User: The target is a putative phosphoesterase from Alphaproteobacteria.

Target sequence: MSAAERDAAGPACRSARIRQYPGMRAAADSTPPPAIPLNGAEILLDPLGALVWPAEHLVAMSDLHLEKGSSFARRGQMLPPYDTEDTLARAEQVIARWRPRIVIALGDSLHDRTGAERLQPSAFARLRTIQASRTFIWIAGNHDPDPAPLLGGEWAREVTIGALTFRHEPSRTAQAGEVAGHLHPSARLVVRGRSIRRKCFATDERRMVLPALGAYAGGLNVRHPALSGLFAGAFQAHMLGAARTYRMEARACLSD

Starting nanobody, numbered sequentially: EVQLVESGGGVVQPGGSLRLSCVASRIIVSKRTMAWYRQTPGNQRDWLATITTRGNTIYADSVKGRFTVSRDNAKNTVYLQMNSLRPEDTALYYCRDVDGDYWGQGTLVTVSS

Here is the predicted structure of the unmutated complex.
Amino acid sequence: MSAAERDAAGPACRSARIRQYPGMRAAADSTPPPAIPLNGAEILLDPLGALVWPAEHLVAMSDLHLEKGSSFARRGQMLPPYDTEDTLARAEQVIARWRPRIVIALGDSLHDRTGAERLQPSAFARLRTIQASRTFIWIAGNHDPDPAPLLGGEWAREVTIGALTFRHEPSRTAQAGEVAGHLHPSARLVVRGRSIRRKCFATDERRMVLPALGAYAGGLNVRHPALSGLFAGAFQAHMLGAARTYRMEARACLSD
Amino acid sequence: EVQLVESGGGVVQPGGSLRLSCVASRIIVSKRTMAWYRQTPGNQRDWLATITTRGNTIYADSVKGRFTVSRDNAKNTVYLQMNSLRPEDTALYYCRDVDGDYWGQGTLVTVSS
Repeated sequence: MSAAERDAAGPACRSARIRQYPGMRAAADSTPPPAIPLNGAEILLDPLGALVWPAEHLVAMSDLHLEKGSSFARRGQMLPPYDTEDTLARAEQVIARWRPRIVIALGDSLHDRTGAERLQPSAFARLRTIQASRTFIWIAGNHDPDPAPLLGGEWAREVTIGALTFRHEPSRTAQAGEVAGHLHPSARLVVRGRSIRRKCFATDERRMVLPALGAYAGGLNVRHPALSGLFAGAFQAHMLGAARTYRMEARACLSD
Repeated sequence: EVQLVESGGGVVQPGGSLRLSCVASRIIVSKRTMAWYRQTPGNQRDWLATITTRGNTIYADSVKGRFTVSRDNAKNTVYLQMNSLRPEDTALYYCRDVDGDYWGQGTLVTVSS
């Protein structure tokens, strides 16, 4: 980790031994990610695309797009039939790793209004299992503005917990503590002479936009004005890697 | 065995207020995620409010601004203060220990003139 990355992470990351978080820990064989500030909260970024808030025993994930394949097939498009299972596997891994008491799904959990009716019984069973013995809040999104009672869990348009407010669509005005999705941020950069693209978190440490968790989700480049315009000045992309995230200044990323 | 006992329900006129109590045994409420729900006949239980172990509160849209969840750790009790009550608030109200998935038996609130 470069000196600039240590300095950018702030005072909480200078405490090399992160305090134990009962019921909320990294997998036993991995190093916990360093904490970053978000409007005064101390959070972690899981490389599967989840925000982790250990003090509140909370995990947030966004844009699950359950049943995306069946929605496209209904409209005459063809997608692989396994996108629901991949997305559920990612959600299950995050929940197993951190064992949160509170899970927030930041909207677009179903691809369209009828998506819940098309879920296989095995998918329902898995969804019920990840919701068991915890508070699971579904935030209404563009594709599921009317909660689907078959999914279970708790439903809201937005929730505020301490310093953070969780909603689907980012506010057009600056809003400290906002955690949102919808835009599916991605970043492009050159590695060893090749252009690559990765899903990312986008943040200026006052507000954050989460990457989509769902398989086959499209993305918006962090340099695109609809995403960069959410931030008053400099902001960072935290790109998803296999075992960790990688921080970059957004202006150092390639535009499309 | 964990027991949650709700009380404070009753009949109230529209615009009125009630305070529900949930007294817990065999758990410490300050170490649990505690929540309030309600149920009308023929419907699933609706989530209303949650209080986290750190004391932060979360509310469903339908009650935000009218209901307040709180706790008294010395009495091992969780409260739901309900203000500006409306006829659609008529329901059986439940306290839940979310971590252990324990429920109380409920207390009935009726809002009618």

Advisor: All structures and binding outcomes discussed here are computed, not measured.

User: What happens on changing the binder's threonine 52 to glutamine, in CDR2?

Advisor: Computed binding goes down sharply from the starting design, which remains the incumbent. Thr52 hydrogen-bonds to the target's Glu56, while the candidate has no reliable pose. Glutamine may be too long to make that bond.

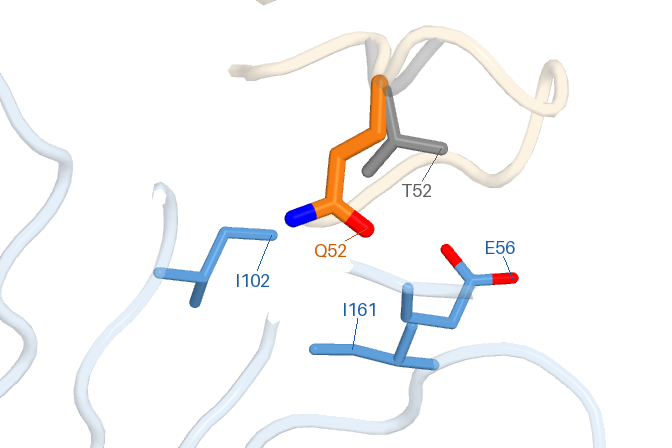
Threonine 52 to glutamine, overlaid on the earlier pose near target Glu56, with the old side chain gray, the new one orange and target residues blue. Dashes in these pictures mark polar contacts in a single prediction; the discussion ignores those that don't recur across predictions.

User: What about aspartate 99 to leucine, in CDR3?

Advisor: This candidate underperforms badly in silico. Asp99 lies against the target's Arg101 and forms a salt bridge with it. Leucine cannot pair with that positive charge, which may be why no dependable pose emerges.

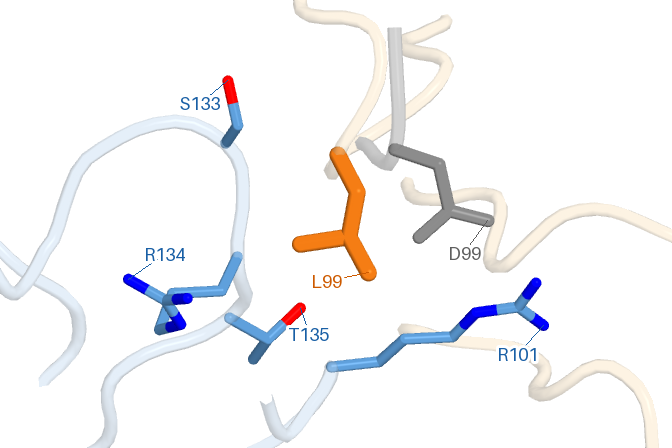
Aspartate 99 to leucine, overlaid on the earlier pose near target Arg101 and Arg134.

User: And isoleucine 58 to valine, in CDR2?

Advisor: The edit is expected to reduce affinity greatly. Ile58 rests on a hydrophobic patch formed by the target's strand residues Ile137, Val159 and Ile161. Valine, one carbon smaller, probably underfills it, and the candidate's placement becomes uncertain.

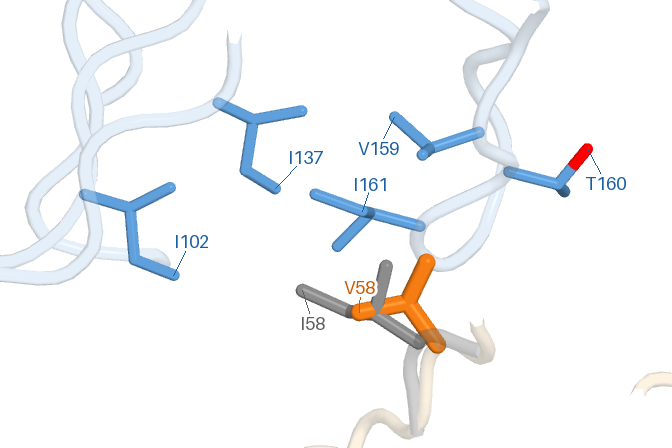
Isoleucine 58 to valine, overlaid on the earlier pose near target Ile137, Val159 and Ile161.

User: How does threonine 33 to serine fare, in CDR1?

Advisor: Computed binding is about unchanged, so the incumbent stays. Thr33 only grazes the target's Arg101 and Thr135, and serine still grazes Arg101. The missing methyl seems to matter little.

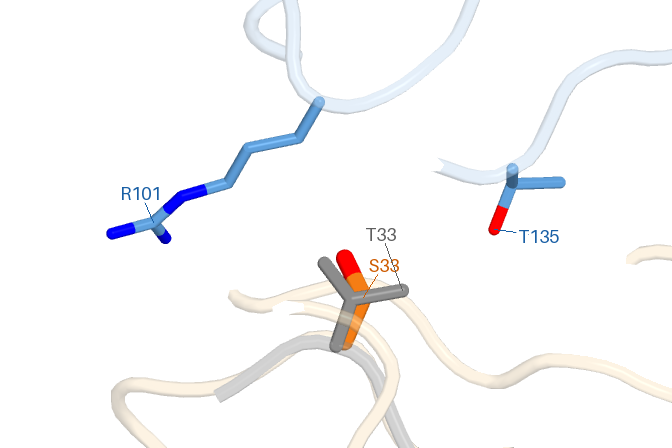
Threonine 33 to serine, with target Arg101 and Thr135.

User: What about tyrosine 59 to phenylalanine, in CDR2?

Advisor: The candidate ties with the incumbent in silico and is not kept. Either ring just brushes the target's Val159, suggesting that the hydroxyl contributes little.

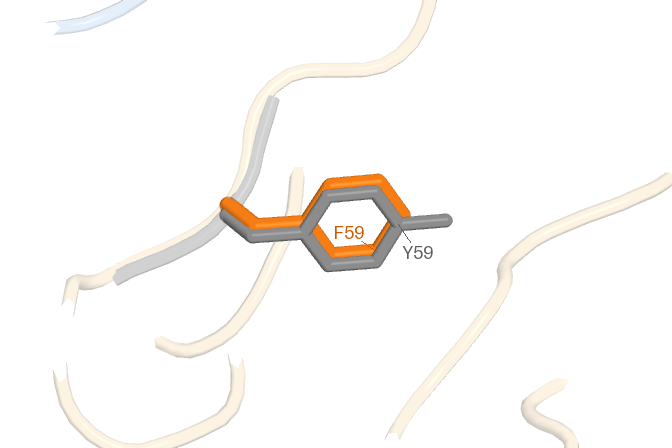
Tyrosine 59 to phenylalanine, with no target residue near enough to draw.

User: And asparagine 56 to histidine, also in CDR2?

Advisor: Computed binding goes down. The binder's Asn56 hydrogen-bonds to the target's Glu56 and lies against its Ile161. Histidine gives no trustworthy pose, perhaps because a ring cannot place its donor where the small amide does.

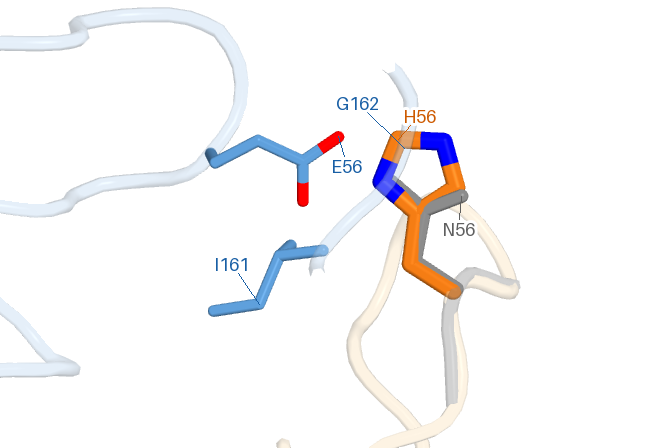
Asparagine 56 to histidine, overlaid on the earlier pose near target Glu56 and Ile161.

User: What does valine 98 to threonine do, in CDR3?

Advisor: It is expected to enhance affinity greatly, and the candidate becomes the incumbent. Val98 sits against the target's Arg134, whereas threonine lightly touches Ser133, Arg134 and Thr135. Elsewhere, the binder's Asn56 loses contact with target Ile161. A hydroxyl on a similarly shaped side chain may suit this polar stretch, though these light contacts hardly explain so large a gain.

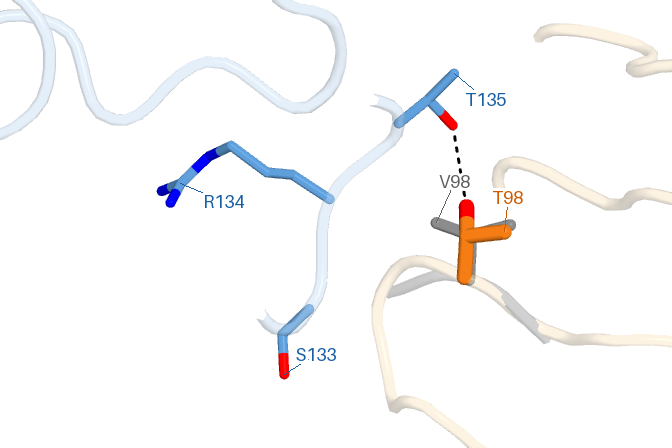
Valine 98 to threonine, with target Ser133, Arg134 and Thr135.

User: How about lysine 31 to tryptophan, in CDR1?

Advisor: It underperforms the new incumbent by a wide margin in silico. Lys31 hydrogen-bonds through its backbone to the target's Arg101. With tryptophan, the complex has no convincing arrangement.

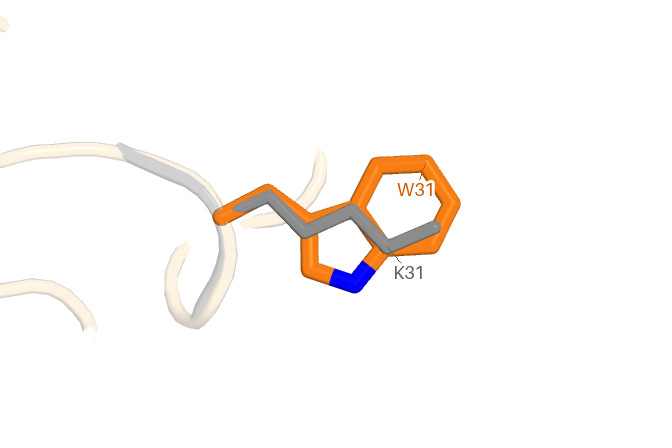
Lysine 31 to tryptophan, overlaid on the earlier pose, with no target residue near enough to draw.

User: And lysine 31 to leucine?

Advisor: Computed binding drops steeply. The backbone bond to target Arg101 survives, and the binder's Asn56 regains target Ile161, so the contacts do not explain the loss. Both replacements are hydrophobic, hinting that lysine's charge or flexibility matters.

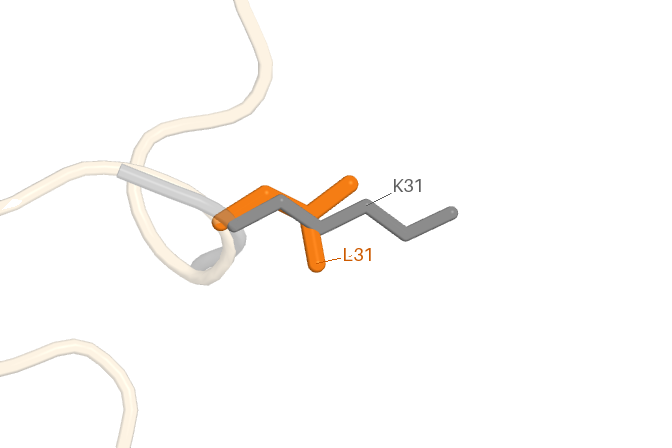
Lysine 31 to leucine, with no target residue near enough to draw.

User: What about threonine 57 to glutamine, in CDR2?

Advisor: This candidate outperforms in silico and takes over as the incumbent. Thr57 skims the target's Thr160, and glutamine skims both Thr160 and Ile161. Its longer reach may help, but such faint contact is weak evidence.

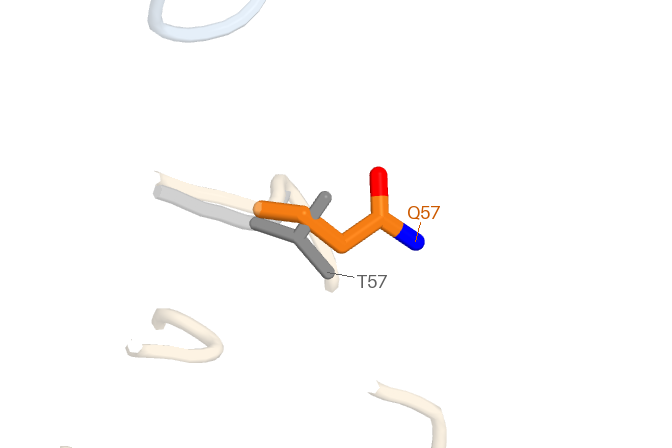
Threonine 57 to glutamine, with no target residue near enough to draw.

User: Back in CDR3, what does threonine 98 to glutamine do?

Advisor: A large reduction in affinity is expected. In the incumbent, Thr98 nestles against the target's Arg134 and Thr135. Glutamine keeps touching Thr135 and adds a hydrogen bond to it, but loses Arg134. A compact fit against both apparently matters more than the extra bond.

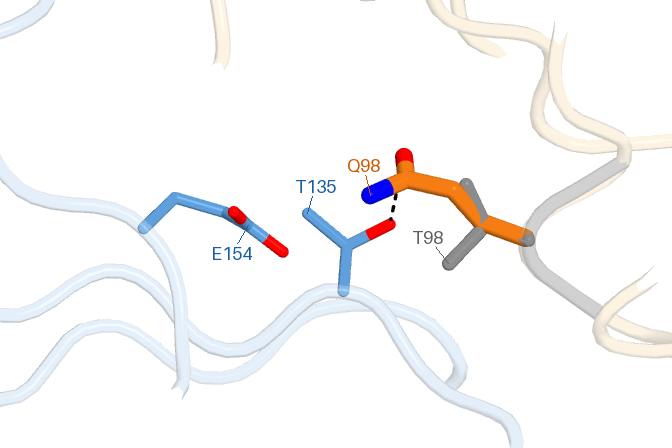
Threonine 98 to glutamine, with the earlier binder overlaid on the new pose near target Thr135 and Glu154.

User: And threonine 98 to aspartate?

Advisor: Computed binding falls far below the incumbent's, and no reliable pose replaces threonine's fit against target Arg134 and Thr135. A carboxylate near arginine can look attractive, but this site seems to prefer a neutral side chain with threonine's branched shape.

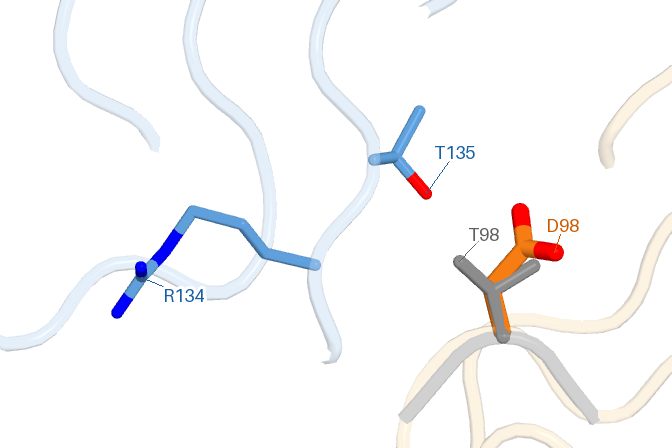
Threonine 98 to aspartate, overlaid on the earlier pose near target Arg134 and Thr135.

User: What happens with isoleucine 58 to phenylalanine?

Advisor: The candidate underperforms heavily in silico. The ring keeps isoleucine's contacts with target Ile137, Val159 and Ile161 and adds Ile102, but the binder docks differently. Together with the valine result, this suggests that the patch needs a close match in size and shape.

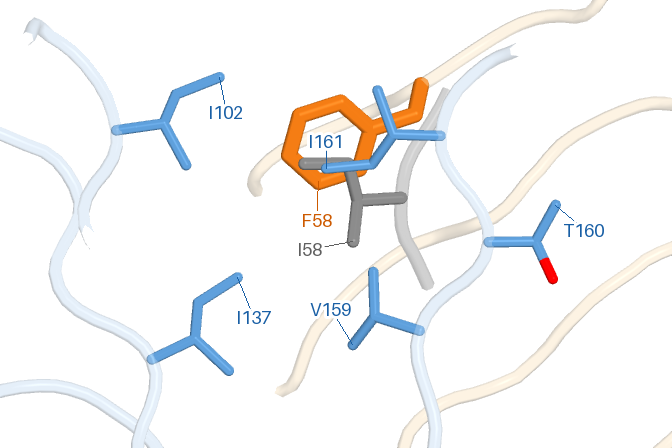
Isoleucine 58 to phenylalanine, with target Ile102, Ile137, Val159 and Ile161.

User: How does arginine 54 to asparagine fare, in CDR2?

Advisor: It is expected to reduce affinity. Arg54 lies along the target's helical Ala55 and Glu56. Asparagine still touches Glu56 and hydrogen-bonds to it and to the Ala55 backbone. Those bonds may not make up for losing a long, positive side chain beside the glutamate.

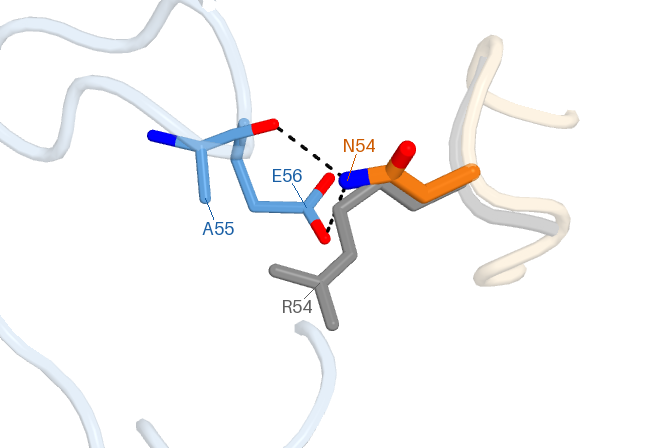
Arginine 54 to asparagine, with target Ala55 and Glu56.

User: And asparagine 56 to tyrosine?

Advisor: Computed binding goes down. Tyrosine presses against target Glu56, Ile161 and Gly162 but gives up asparagine's hydrogen bond to Glu56. The binder's Tyr37 also stops packing against target Glu154. As with histidine, a ring seems a poor substitute for the small amide.

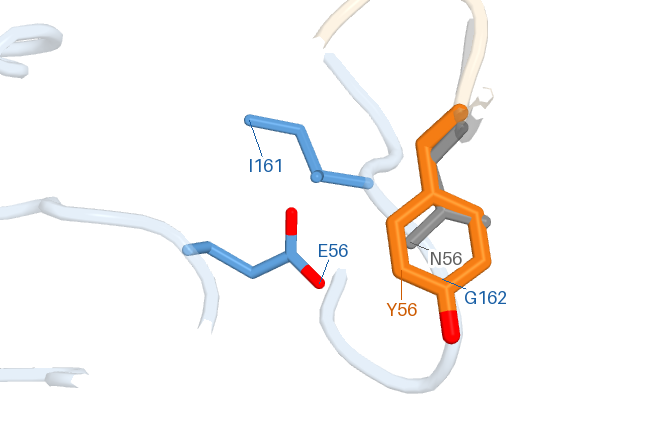
Asparagine 56 to tyrosine, with target Glu56, Ile161 and Gly162.

User: What about tyrosine 59 to methionine?

Advisor: It outperforms in silico and becomes the incumbent. Tyr59 brushes target Val159, while methionine has no persistent target contact. Elsewhere, the binder's Thr53 comes to rest against target Arg101, and its Arg96 loses a salt bridge to target Glu154. Since phenylalanine makes little difference, the benefit may be indirect, with a flexible side chain letting CDR2 settle differently.

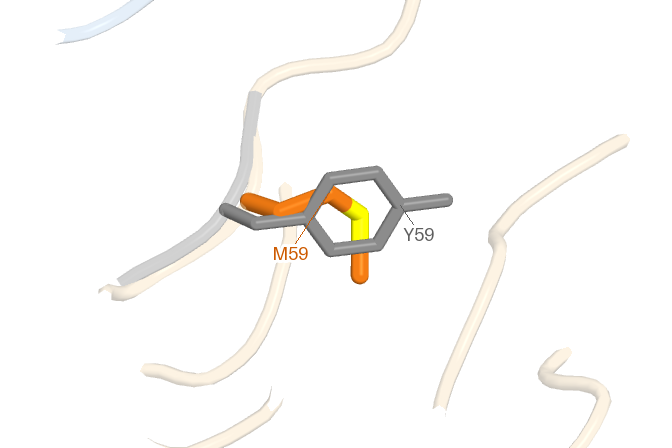
Tyrosine 59 to methionine, with no target residue near enough to draw.

User: Which design is best overall?

Advisor: The incumbent, which carries valine 98 to threonine, threonine 57 to glutamine and tyrosine 59 to methionine. It far outperforms the starting design in silico, and its interface is predicted with confidence.

Final sequence: EVQLVESGGGVVQPGGSLRLSCVASRIIVSKRTMAWYRQTPGNQRDWLATITTRGNQIMADSVKGRFTVSRDNAKNTVYLQMNSLRPEDTALYYCRDTDGDYWGQGTLVTVSS

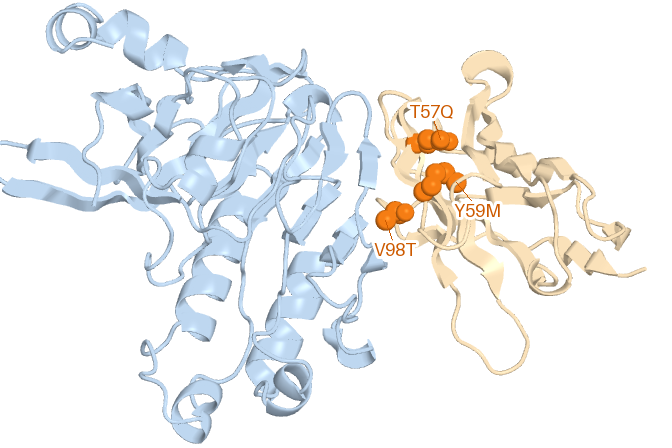
The whole final complex, with the target pale blue, the binder pale orange and the side chains that differ from the start as orange spheres.

User: What does this target want from a binder?

Advisor: The predictions favor isoleucine at binder position 58 for the target's hydrophobic strand patch. Around the target's Glu56, they favor short hydrogen-bond donors at binder positions 52 and 56, with arginine at 54. In CDR3, they favor compact, neutral Thr98 against target Arg134 and Thr135, and acidic Asp99 opposite target Arg101.

At the margins, they prefer the binder's Lys31, Gln57 and Met59, for less clear reasons. The binder's framework also takes part, with Tyr37 and Trp47 meeting target Glu154, and Asp61 and Lys64 bonding to the target backbone at Arg157 and Glu158, though no edit tests these.

The predictions argue against resizing binder position 58, lengthening 52, putting rings at 56, making 31 or 99 hydrophobic, and placing a long or acidic side chain at 98. Added contacts alone are a poor guide, since several candidates gain them while computed binding goes down.